# Mutating a nanobody against an Alphaproteobacteria toxin

The target is a toxin from Alphaproteobacteria.

Target sequence: MTRKIFLRPEAEVDLASVWEYTVETWSRAQAERYLHDIGEVFLTLANFPELARLRPEFDPPVRIHTFRKHVIIYVFDDTTIEVIRVVHGRTNWAVYLATE

Starting nanobody: EVQLVESGGGLVQPGRSLTLSCAASGFTLFPKVTGWYRQAPGKQRELVAAIFLYTTYYADSVKGRFTISRDNAKNSIYLQMNSLRPEDTALYYCALNDNGVLSYDMEDFDYWGQGTQVTVSS

Backbone model:
């Protein structure tokens, strides 16, 4: 079986924010497509978690996958993919990792 | 307290349509994994359809006939069942996975509704 995907509570909040921003900025139809595509990216990462290289400059080390306007920050082990954050690529997302 | 309340079940003739609703309270469904399971008499509970964000999953036996949707403003999910067959007769449950795991496995769903009966017969 494919690795299970675990969304940290902060990542769930992030996804709600992505929805709100995208609906307000674009259209409901575009927001639905975008969130659908993000969901598909999570499934892809569960099957191929090494698509993004491990970033050892962070403590703890993380993997960072860019999808369009957003950055998906995650880690994985033999059984799970843990999505830490889903943040806009123009934000200072490294600061979220420094508080670890 | 999380509650899931199903409605919309009933007795219908083969070939007809029915819409099930599940209203959630005490929790926000988006972006959690939610879905519909069903259990026919003497059978194991089986996944019918699920939704995560805007990605949907359907059991092969219902593809093309059933459609799951979510209304974020009403905090509800729906199951549109078209072209109903006698083998669709079952108790239909709404379920929520609130442990953060993106999984469609039954054991990963934390909250379940009471179920609504769908009976398809002449």
């Amino acid at each position: 079986m494919t690795r299970k995907i675990f969304l940290r509570p902060e990542a769930e909040v992030d996804l709600a924010s992505v929805w709100e921003y995208t609906v307000e900025t674009w259209s409901r139809a575009q927001a639905e497509r975008y969130l659908h595509d993000i969901g598909e990216v999570f499934l892809t990462l569960a099957n191929f978690p090494e698509l993004a290289r491990l970033r050892p400059e962070f403590d703890p080390p993380v993997r960072i996958h860019t999808f369009r306007k957003h950055v998906i920050i995650y880690v994985f082990d033999d059984t799970t993919i843990e999505v830490i954050r889903v943040v806009h690529g123009r934000t200072n997302w490294a600061v979220y990792l420094a508080t670890e | 307290e999380v509650q899931l309340v199903e409605s919309g079940g009933g007795l219908v003739q083969p070939g007809r349509s029915l819409t099930l609703s599940c209203a959630a309270s005490g929790f926000t469904l988006f972006p959690k994994v939610t879905g519909w399971y069903r259990q026919a008499p003497g059978k194991q509970r089986e996944l019918v359809a699920a939704i995560f964000l805007y990605t949907t999953y359907y059991a092969d036996s219902v593809k093309g006939r059933f459609t799951i949707s979510r209304d974020n403003a009403k905090n509800s999910i729906y199951l549109q069942m078209n072209s109903l067959r006698p083998e669709d007769t079952a108790l239909y449950y709404c379920a929520l996975n609130d442990n953060g795991v993106l999984s469609y496995d039954m054991e990963d769903f934390d909250y379940w509704g009471q179920g609504t009966q769908v009976t398809v017969s002449s």

Every structure and outcome here is a computed prediction, and none has been measured in the laboratory.

## Trial 1: K32Y, Y54F and L102I

Together, K32Y, Y54F and L102I (numbered sequentially along the nanobody) leave the modelled interaction about the same. In CDR1, Y32 replaces a salt bridge to target E12 with a hydrogen bond. In CDR2, F54 keeps the tyrosine's contacts, and in CDR3, I102 adds packing against target L7. Gains and losses may be cancelling. The starting design remains the incumbent, the best design so far and the basis for the next trial.

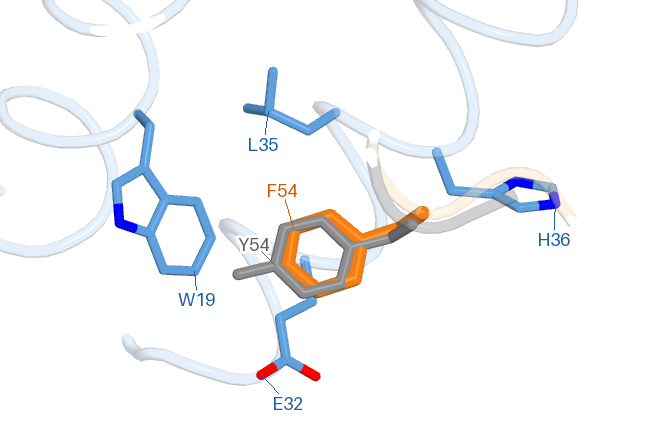
Y54F beside target W19, E32, L35 and H36, with the old side chain gray, the new one orange and target residues blue. Only one of the repeated predictions is pictured each time, with dashes for its possible hydrogen bonds; the discussion ignores those that don't recur across predictions.

## Trial 2: D108S

D108S weakens the modelled interaction. In the incumbent, this CDR3 aspartate forms a salt bridge with target K4, which a short, neutral serine cannot do. Losing the charge pair is a plausible cause, although the variant cannot be placed reliably on the target, so its contacts are unknown.

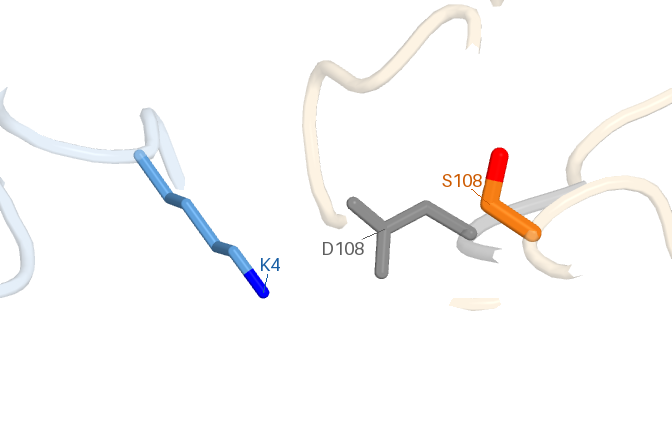
D108S and target K4.

## Trial 3: Y54F

With Y54F alone, the modelled interaction gets much stronger, and this variant becomes the incumbent. Both rings lie against W19, E32, L35 and H36 on the target's helices, so the contacts do not explain the gain. One possibility is that phenylalanine avoids the cost of partly burying a hydroxyl group. The result also suggests that K32Y and L102I, as a pair, masked this benefit in trial 1.

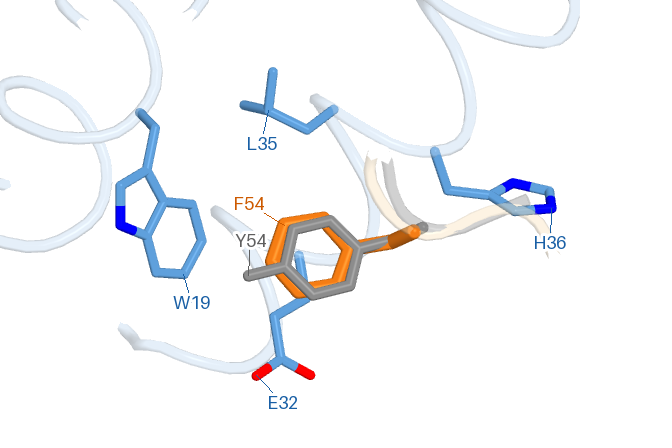
Y54F among target W19, E32, L35 and H36.

## Trial 4: G100L

The modelled interaction gets weaker with G100L. G100, in CDR3, makes a backbone hydrogen bond to L7 on a target strand. Leucine keeps that bond and adds packing against target F6 and E12, so extra contact is no guarantee of improvement. Glycine may allow a backbone shape or a close approach that is harder to reach with a side chain.

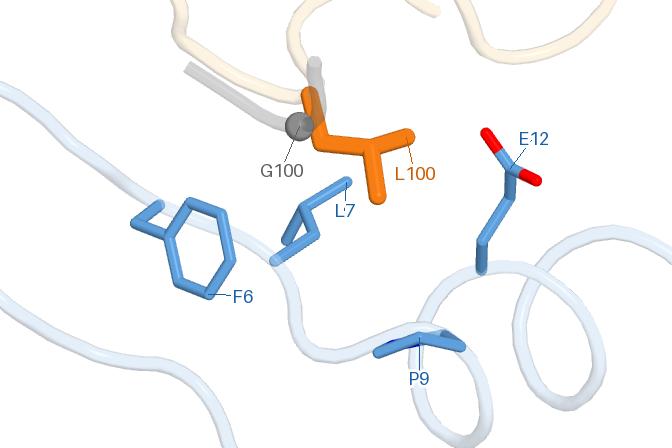
G100L with target F6, L7, P9 and E12.

## Trial 5: L102F

L102F makes the modelled interaction weaker. The backbone hydrogen bond and packing with target I5 survive, and the ring reaches target L43, but binder L53 loses its contact with target L35. The bulkier, more rigid side chain may fit only by disturbing the packing nearby.

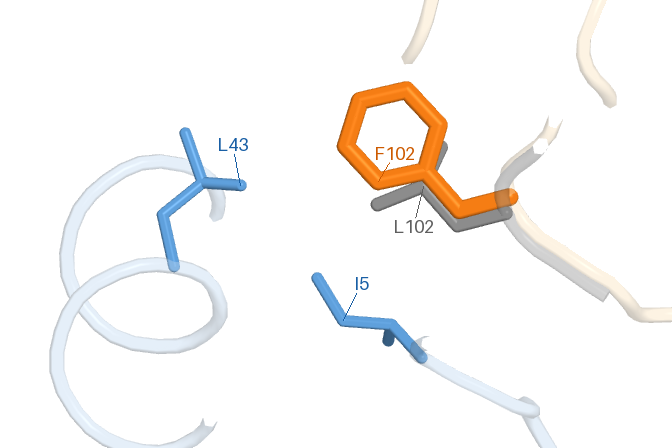
L102F near target I5 and L43.

## Trial 6: F54G

Removing the ring through F54G weakens the modelled interaction. Where phenylalanine covers target W19, E32, L35 and H36, glycine only grazes H36. Binder L53 gains a backbone hydrogen bond to target H36 and a contact with target F42, but these apparently cannot replace the broad surface that the ring buries.

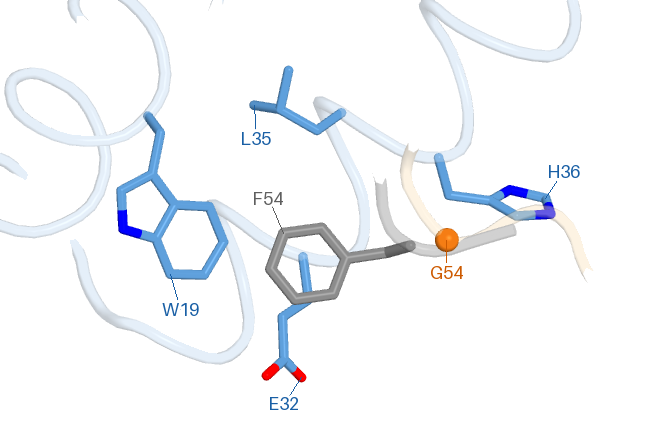
F54G facing target W19, E32, L35 and H36.

## Trial 7: K32R, F54L and D108T

Combining K32R, F54L and D108T gives a much weaker modelled interaction. No dependable arrangement of the complex emerges, so only the old contacts can guide us. Arginine retains the charge that pairs with target E12, whereas leucine gives up the aromatic ring beside target W19 and threonine removes the charge facing target K4. The last two are reasonable suspects, but their effects are not separated.

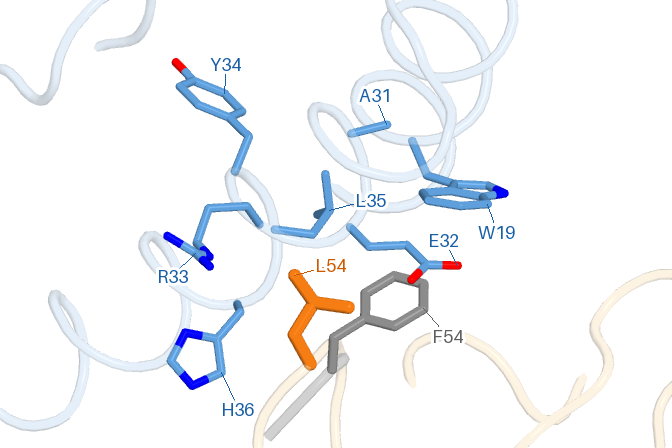
F54L, overlaid on the incumbent's pose, with target W19, A31, E32, R33, Y34, L35 and H36.

## Trial 8: G100S

G100S leaves the modelled interaction weaker. Like leucine, serine preserves the backbone hydrogen bond to target L7 and adds contact with target F6. A small polar residue and a larger nonpolar one have now both lost ground here, which suggests that glycine's conformational freedom is worth more than the added packing.

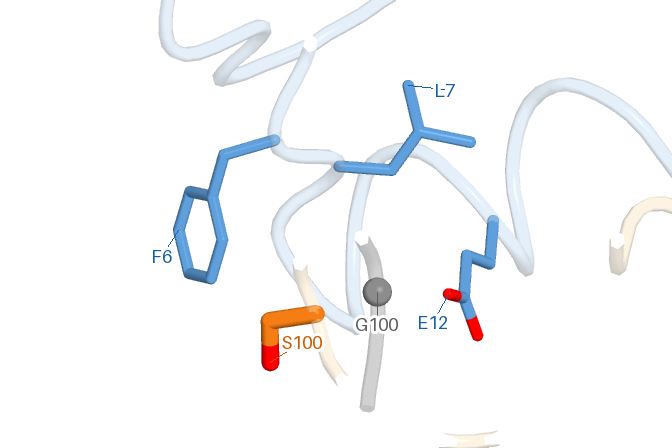
G100S alongside target F6, L7 and E12.

## Trial 9: L53T

With L53T in CDR2, the modelled interaction weakens. Leucine rests against target L15 and L35. Threonine still touches L35 and forms a hydrogen bond to its backbone, but no longer reaches L15. On this hydrophobic patch, a new polar bond probably does not repay the loss of nonpolar surface.

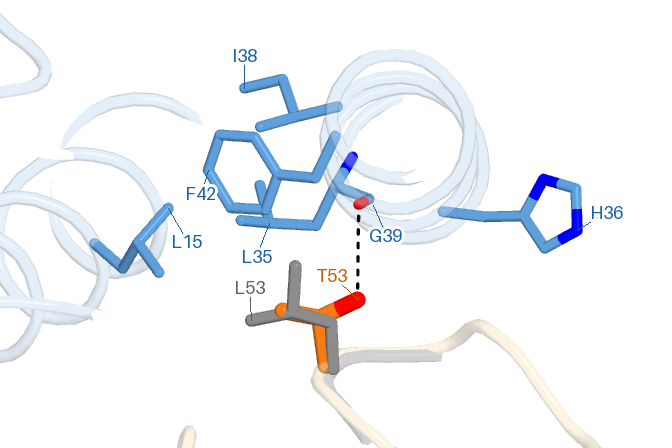
L53T amid target L15, L35, H36, I38, G39 and F42.

## Trial 10: K32Y, F54Y and L102I

The modelled interaction becomes far weaker with K32Y, F54Y and L102I. Y32 again trades the salt bridge to target E12 for a hydrogen bond and packing. Positions 54 and 102 keep their partners, while binder F30 loses target A16 and W19. This variant reverses the helpful mutation of trial 3 and adds the pair that offset it in trial 1, so both changes may contribute.

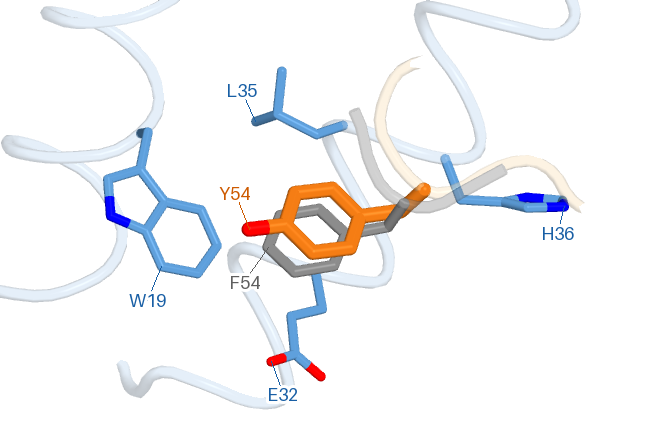
F54Y against target W19, E32, L35 and H36.

## Trial 11: L29S, P31V and T55V

L29S, P31V and T55V strengthen the modelled interaction, and all three pass into the new incumbent. In CDR1, position 29 has no consistent target contact before or after, and V31 keeps the proline's contacts with target E12 and L15.

The clearest change is in CDR2. T55 only brushes target H36 and E40, whereas the similarly shaped, nonpolar valine settles against H36, G39 and E40. Binder L53 gains contact with target G39 and a backbone hydrogen bond to H36, and binder F52 shifts from target L7 and F42 to L43. A closer fit along the helix may explain the gain, though no single mutation can take the credit.

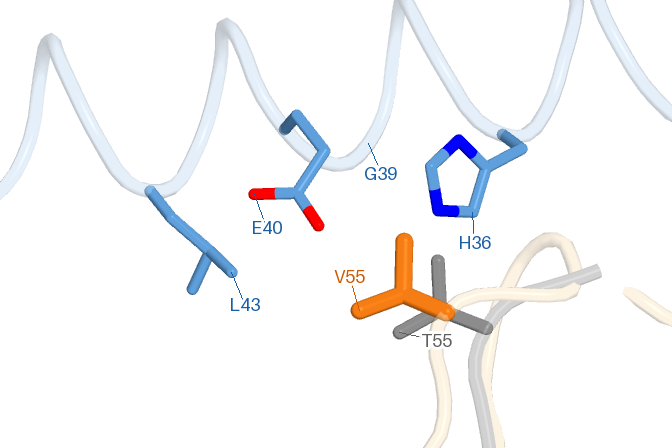
T55V with target H36, G39, E40 and L43.

## Trial 12: L53G

L53G sharply weakens the modelled interaction. The incumbent's leucine contacts target L15, L35, G39 and F42 and makes a backbone hydrogen bond with H36. Glycine holds none of these, and the salt bridge between binder D105 and target K4 also disappears. Together with L53T, this points to the leucine as a hydrophobic anchor.

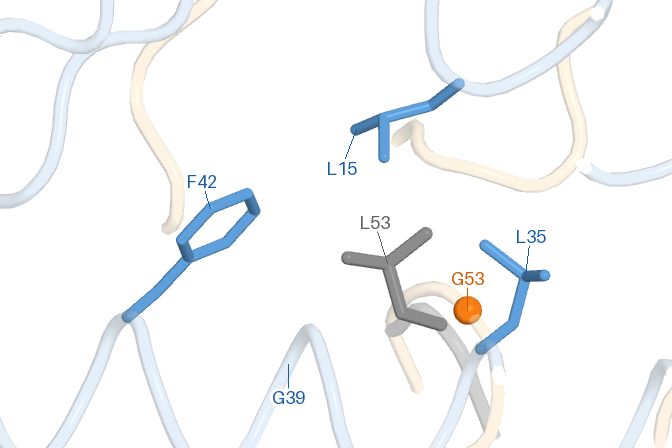
L53G and target L15, L35, G39 and F42.

## Trial 13: F52N

After F52N, the modelled interaction is much weaker. Phenylalanine leans on target L43, while the smaller, polar asparagine finds no lasting partner. Neighbouring binder residues pick up other contacts, but L53 loses its backbone bond to target H36 and its packing against target G39. The ring may therefore help position CDR2 as well as cover nonpolar surface.

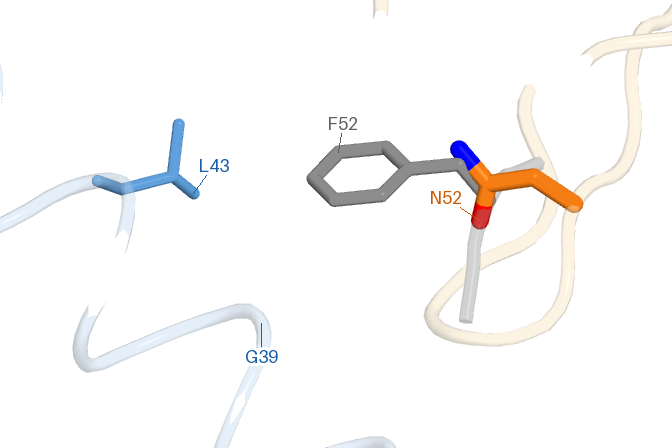
F52N beside target G39 and L43.

## Trial 14: T34M, V101I and L102I

The modelled interaction gets stronger with T34M, V101I and L102I, and the incumbent takes on all three. Position 34 has no persistent target contact in either form. I101 lies against target K4 as valine did, and I102 keeps the backbone bond to target I5 and the packing with I5 and L7. Elsewhere, binder F30 gains target L15.

These similar contacts leave the cause unclear. Isoleucine favors extended backbones and may suit pairing with the target strand, while methionine could alter packing within the nanobody. Since L102I appears in a gain here, K32Y becomes the likelier liability in trials 1 and 10.

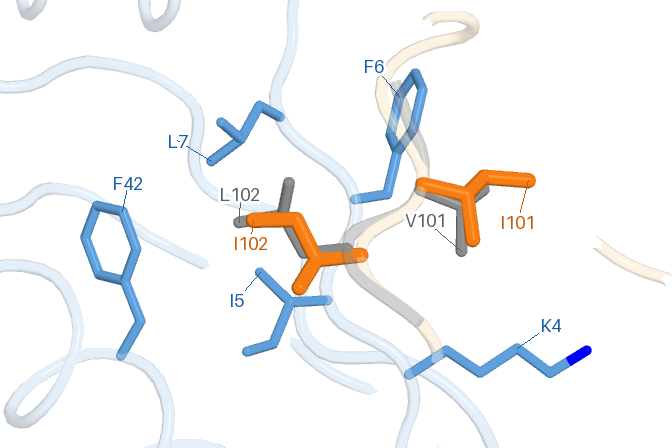
L102I and V101I with target K4, I5, F6, L7 and F42.

## Trial 15: V31L, G100M and I102V

V31L, G100M and I102V together weaken the modelled interaction. L31 exchanges target L7 for E12, M100 adds packing against target F6 and P9, and V102 keeps the isoleucine's partners. Binder F30 loses target L15, and binder F52 moves from target G39 and L43 to L7 and F42. Replacing G100 echoes earlier losses, but either of the other mutations could share the blame.

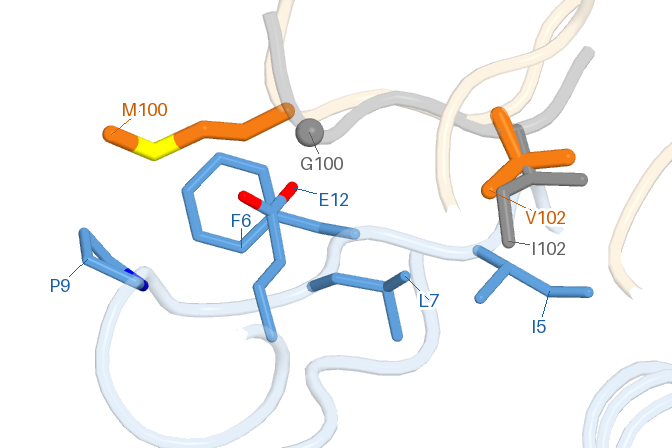
G100M and I102V near target I5, F6, L7, P9 and E12.

## Trial 16: L53N, V55K and D108Q

A far weaker modelled interaction follows from L53N, V55K and D108Q. The variant's position on the target is uncertain, so new contacts cannot be assigned. Asparagine and lysine replace nonpolar side chains that lay along the target helix from L35 to F42, and glutamine removes a charge paired with target K4. Both regions of the interface probably suffer.

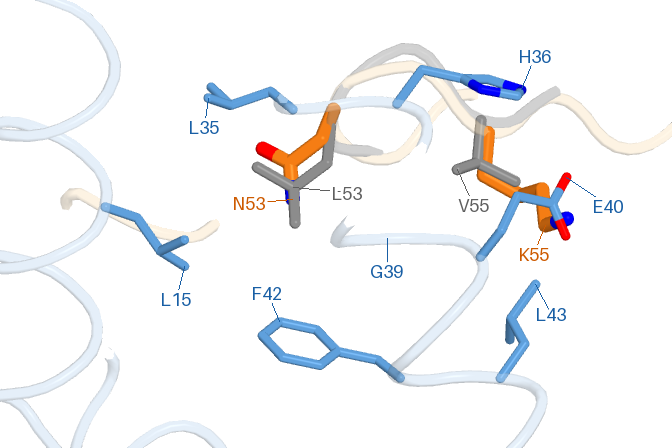
L53N and V55K, superimposed on the incumbent's pose, with target L15, L35, H36, G39, E40, F42 and L43.

## Trial 17: F52N

Made in the current incumbent, F52N again leaves the modelled interaction much weaker. The ring's contacts with target G39 and L43 vanish. Binder L53 also loses target G39 and F42, and binder F54 leaves target W19 for L15 and G39. In both backgrounds, asparagine appears to unsettle the packing of its CDR2 neighbours.

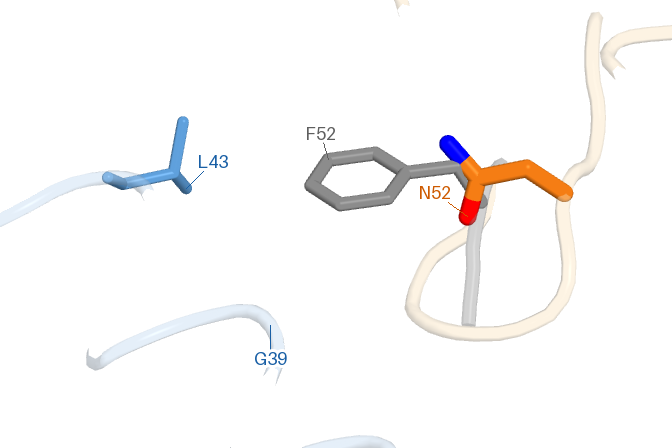
F52N with target G39 and L43.

## Trial 18: F52V, F54Y and G100N

With F52V, F54Y and G100N, the modelled interaction is essentially unchanged, and the incumbent stays. V52 loses target G39 and L43, and Y54 keeps the ring's usual partners. N100 retains the backbone bond to target L7, adds another hydrogen bond to that backbone, and packs against target F6 and L7. The backbones of binder F30 and V31 gain hydrogen bonds to target E12.

Earlier trials would suggest a loss at each mutated position. The new hydrogen bonds may compensate, or valine and asparagine may be better tolerated than the earlier replacements at their positions.

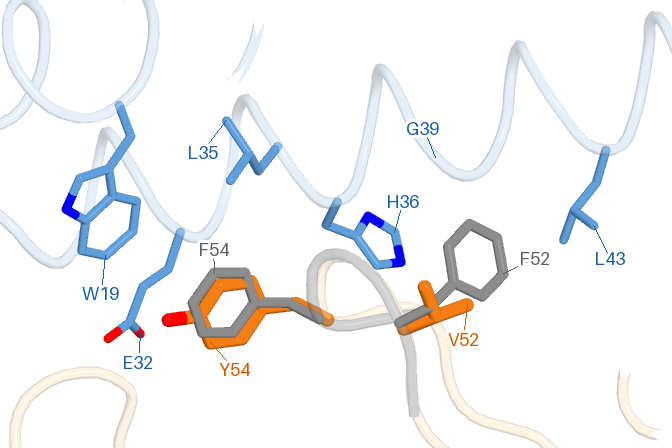
F54Y and F52V among target W19, E32, L35, H36, G39 and L43.

## Trial 19: F30S, F54L and I102R

F30S, F54L and I102R greatly weaken the modelled interaction. The complex has no trustworthy predicted geometry. In the incumbent, F30 covers target L15, A16, W19 and L35, and F54 shares W19 and L35, so that patch loses both aromatic partners. Arginine also brings a charge to a position that packed against nonpolar target I5 and L7. Any of these could contribute.

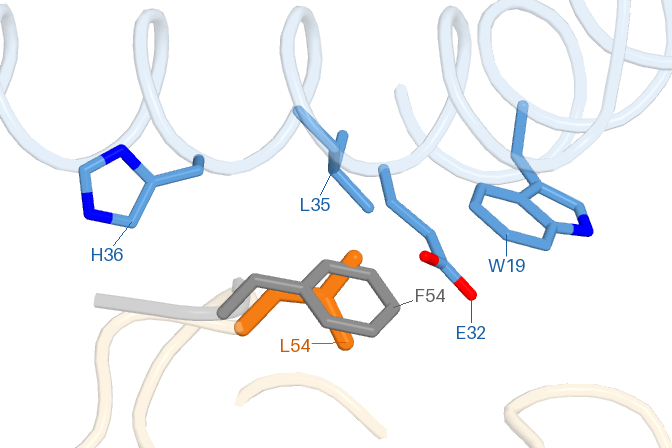
F54L next to target W19, E32, L35 and H36.

## The final design

The best design is the incumbent from trial 14, carrying L29S, P31V, T34M, Y54F, T55V, V101I and L102I. Its modelled interaction is much stronger than that of the starting nanobody.

Final sequence: EVQLVESGGGLVQPGRSLTLSCAASGFTSFVKVMGWYRQAPGKQRELVAAIFLFVTYYADSVKGRFTISRDNAKNSIYLQMNSLRPEDTALYYCALNDNGIISYDMEDFDYWGQGTQVTVSS

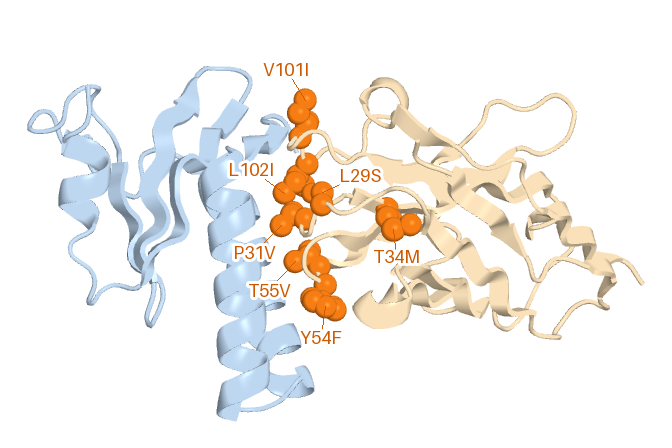
The whole final complex, with the target pale blue, the binder pale orange and side chains that differ from the start as orange spheres.

## What this target wants from a binder

On the target's helices, the predictions favor a hydrophobic cluster of binder F30, F52, L53, F54 and V55. The clearest evidence, from single mutations, supports phenylalanine over tyrosine or glycine at 54, leucine over threonine or glycine at 53, and phenylalanine over asparagine at 52. Support for F30, V31 and V55 comes only from combined mutations.

Along the target's strand, they favor backbone hydrogen bonds from binder positions 100 and 102 to target L7 and I5. Glycine is the best-supported choice at 100, with asparagine an unresolved alternative, and branched aliphatic side chains suit 101 and 102. The predictions also favor keeping acidic D105 and D108 opposite target K4, with direct evidence for D108, and more tentatively keeping binder K32.

The changes to avoid, in these models, are small or polar replacements in the hydrophobic cluster, loss of the charge at 108, leucine or serine at 100, and phenylalanine at 102. Several of these add a contact and still weaken the modelled interaction, so each new contact has to be weighed against the fit it may disturb.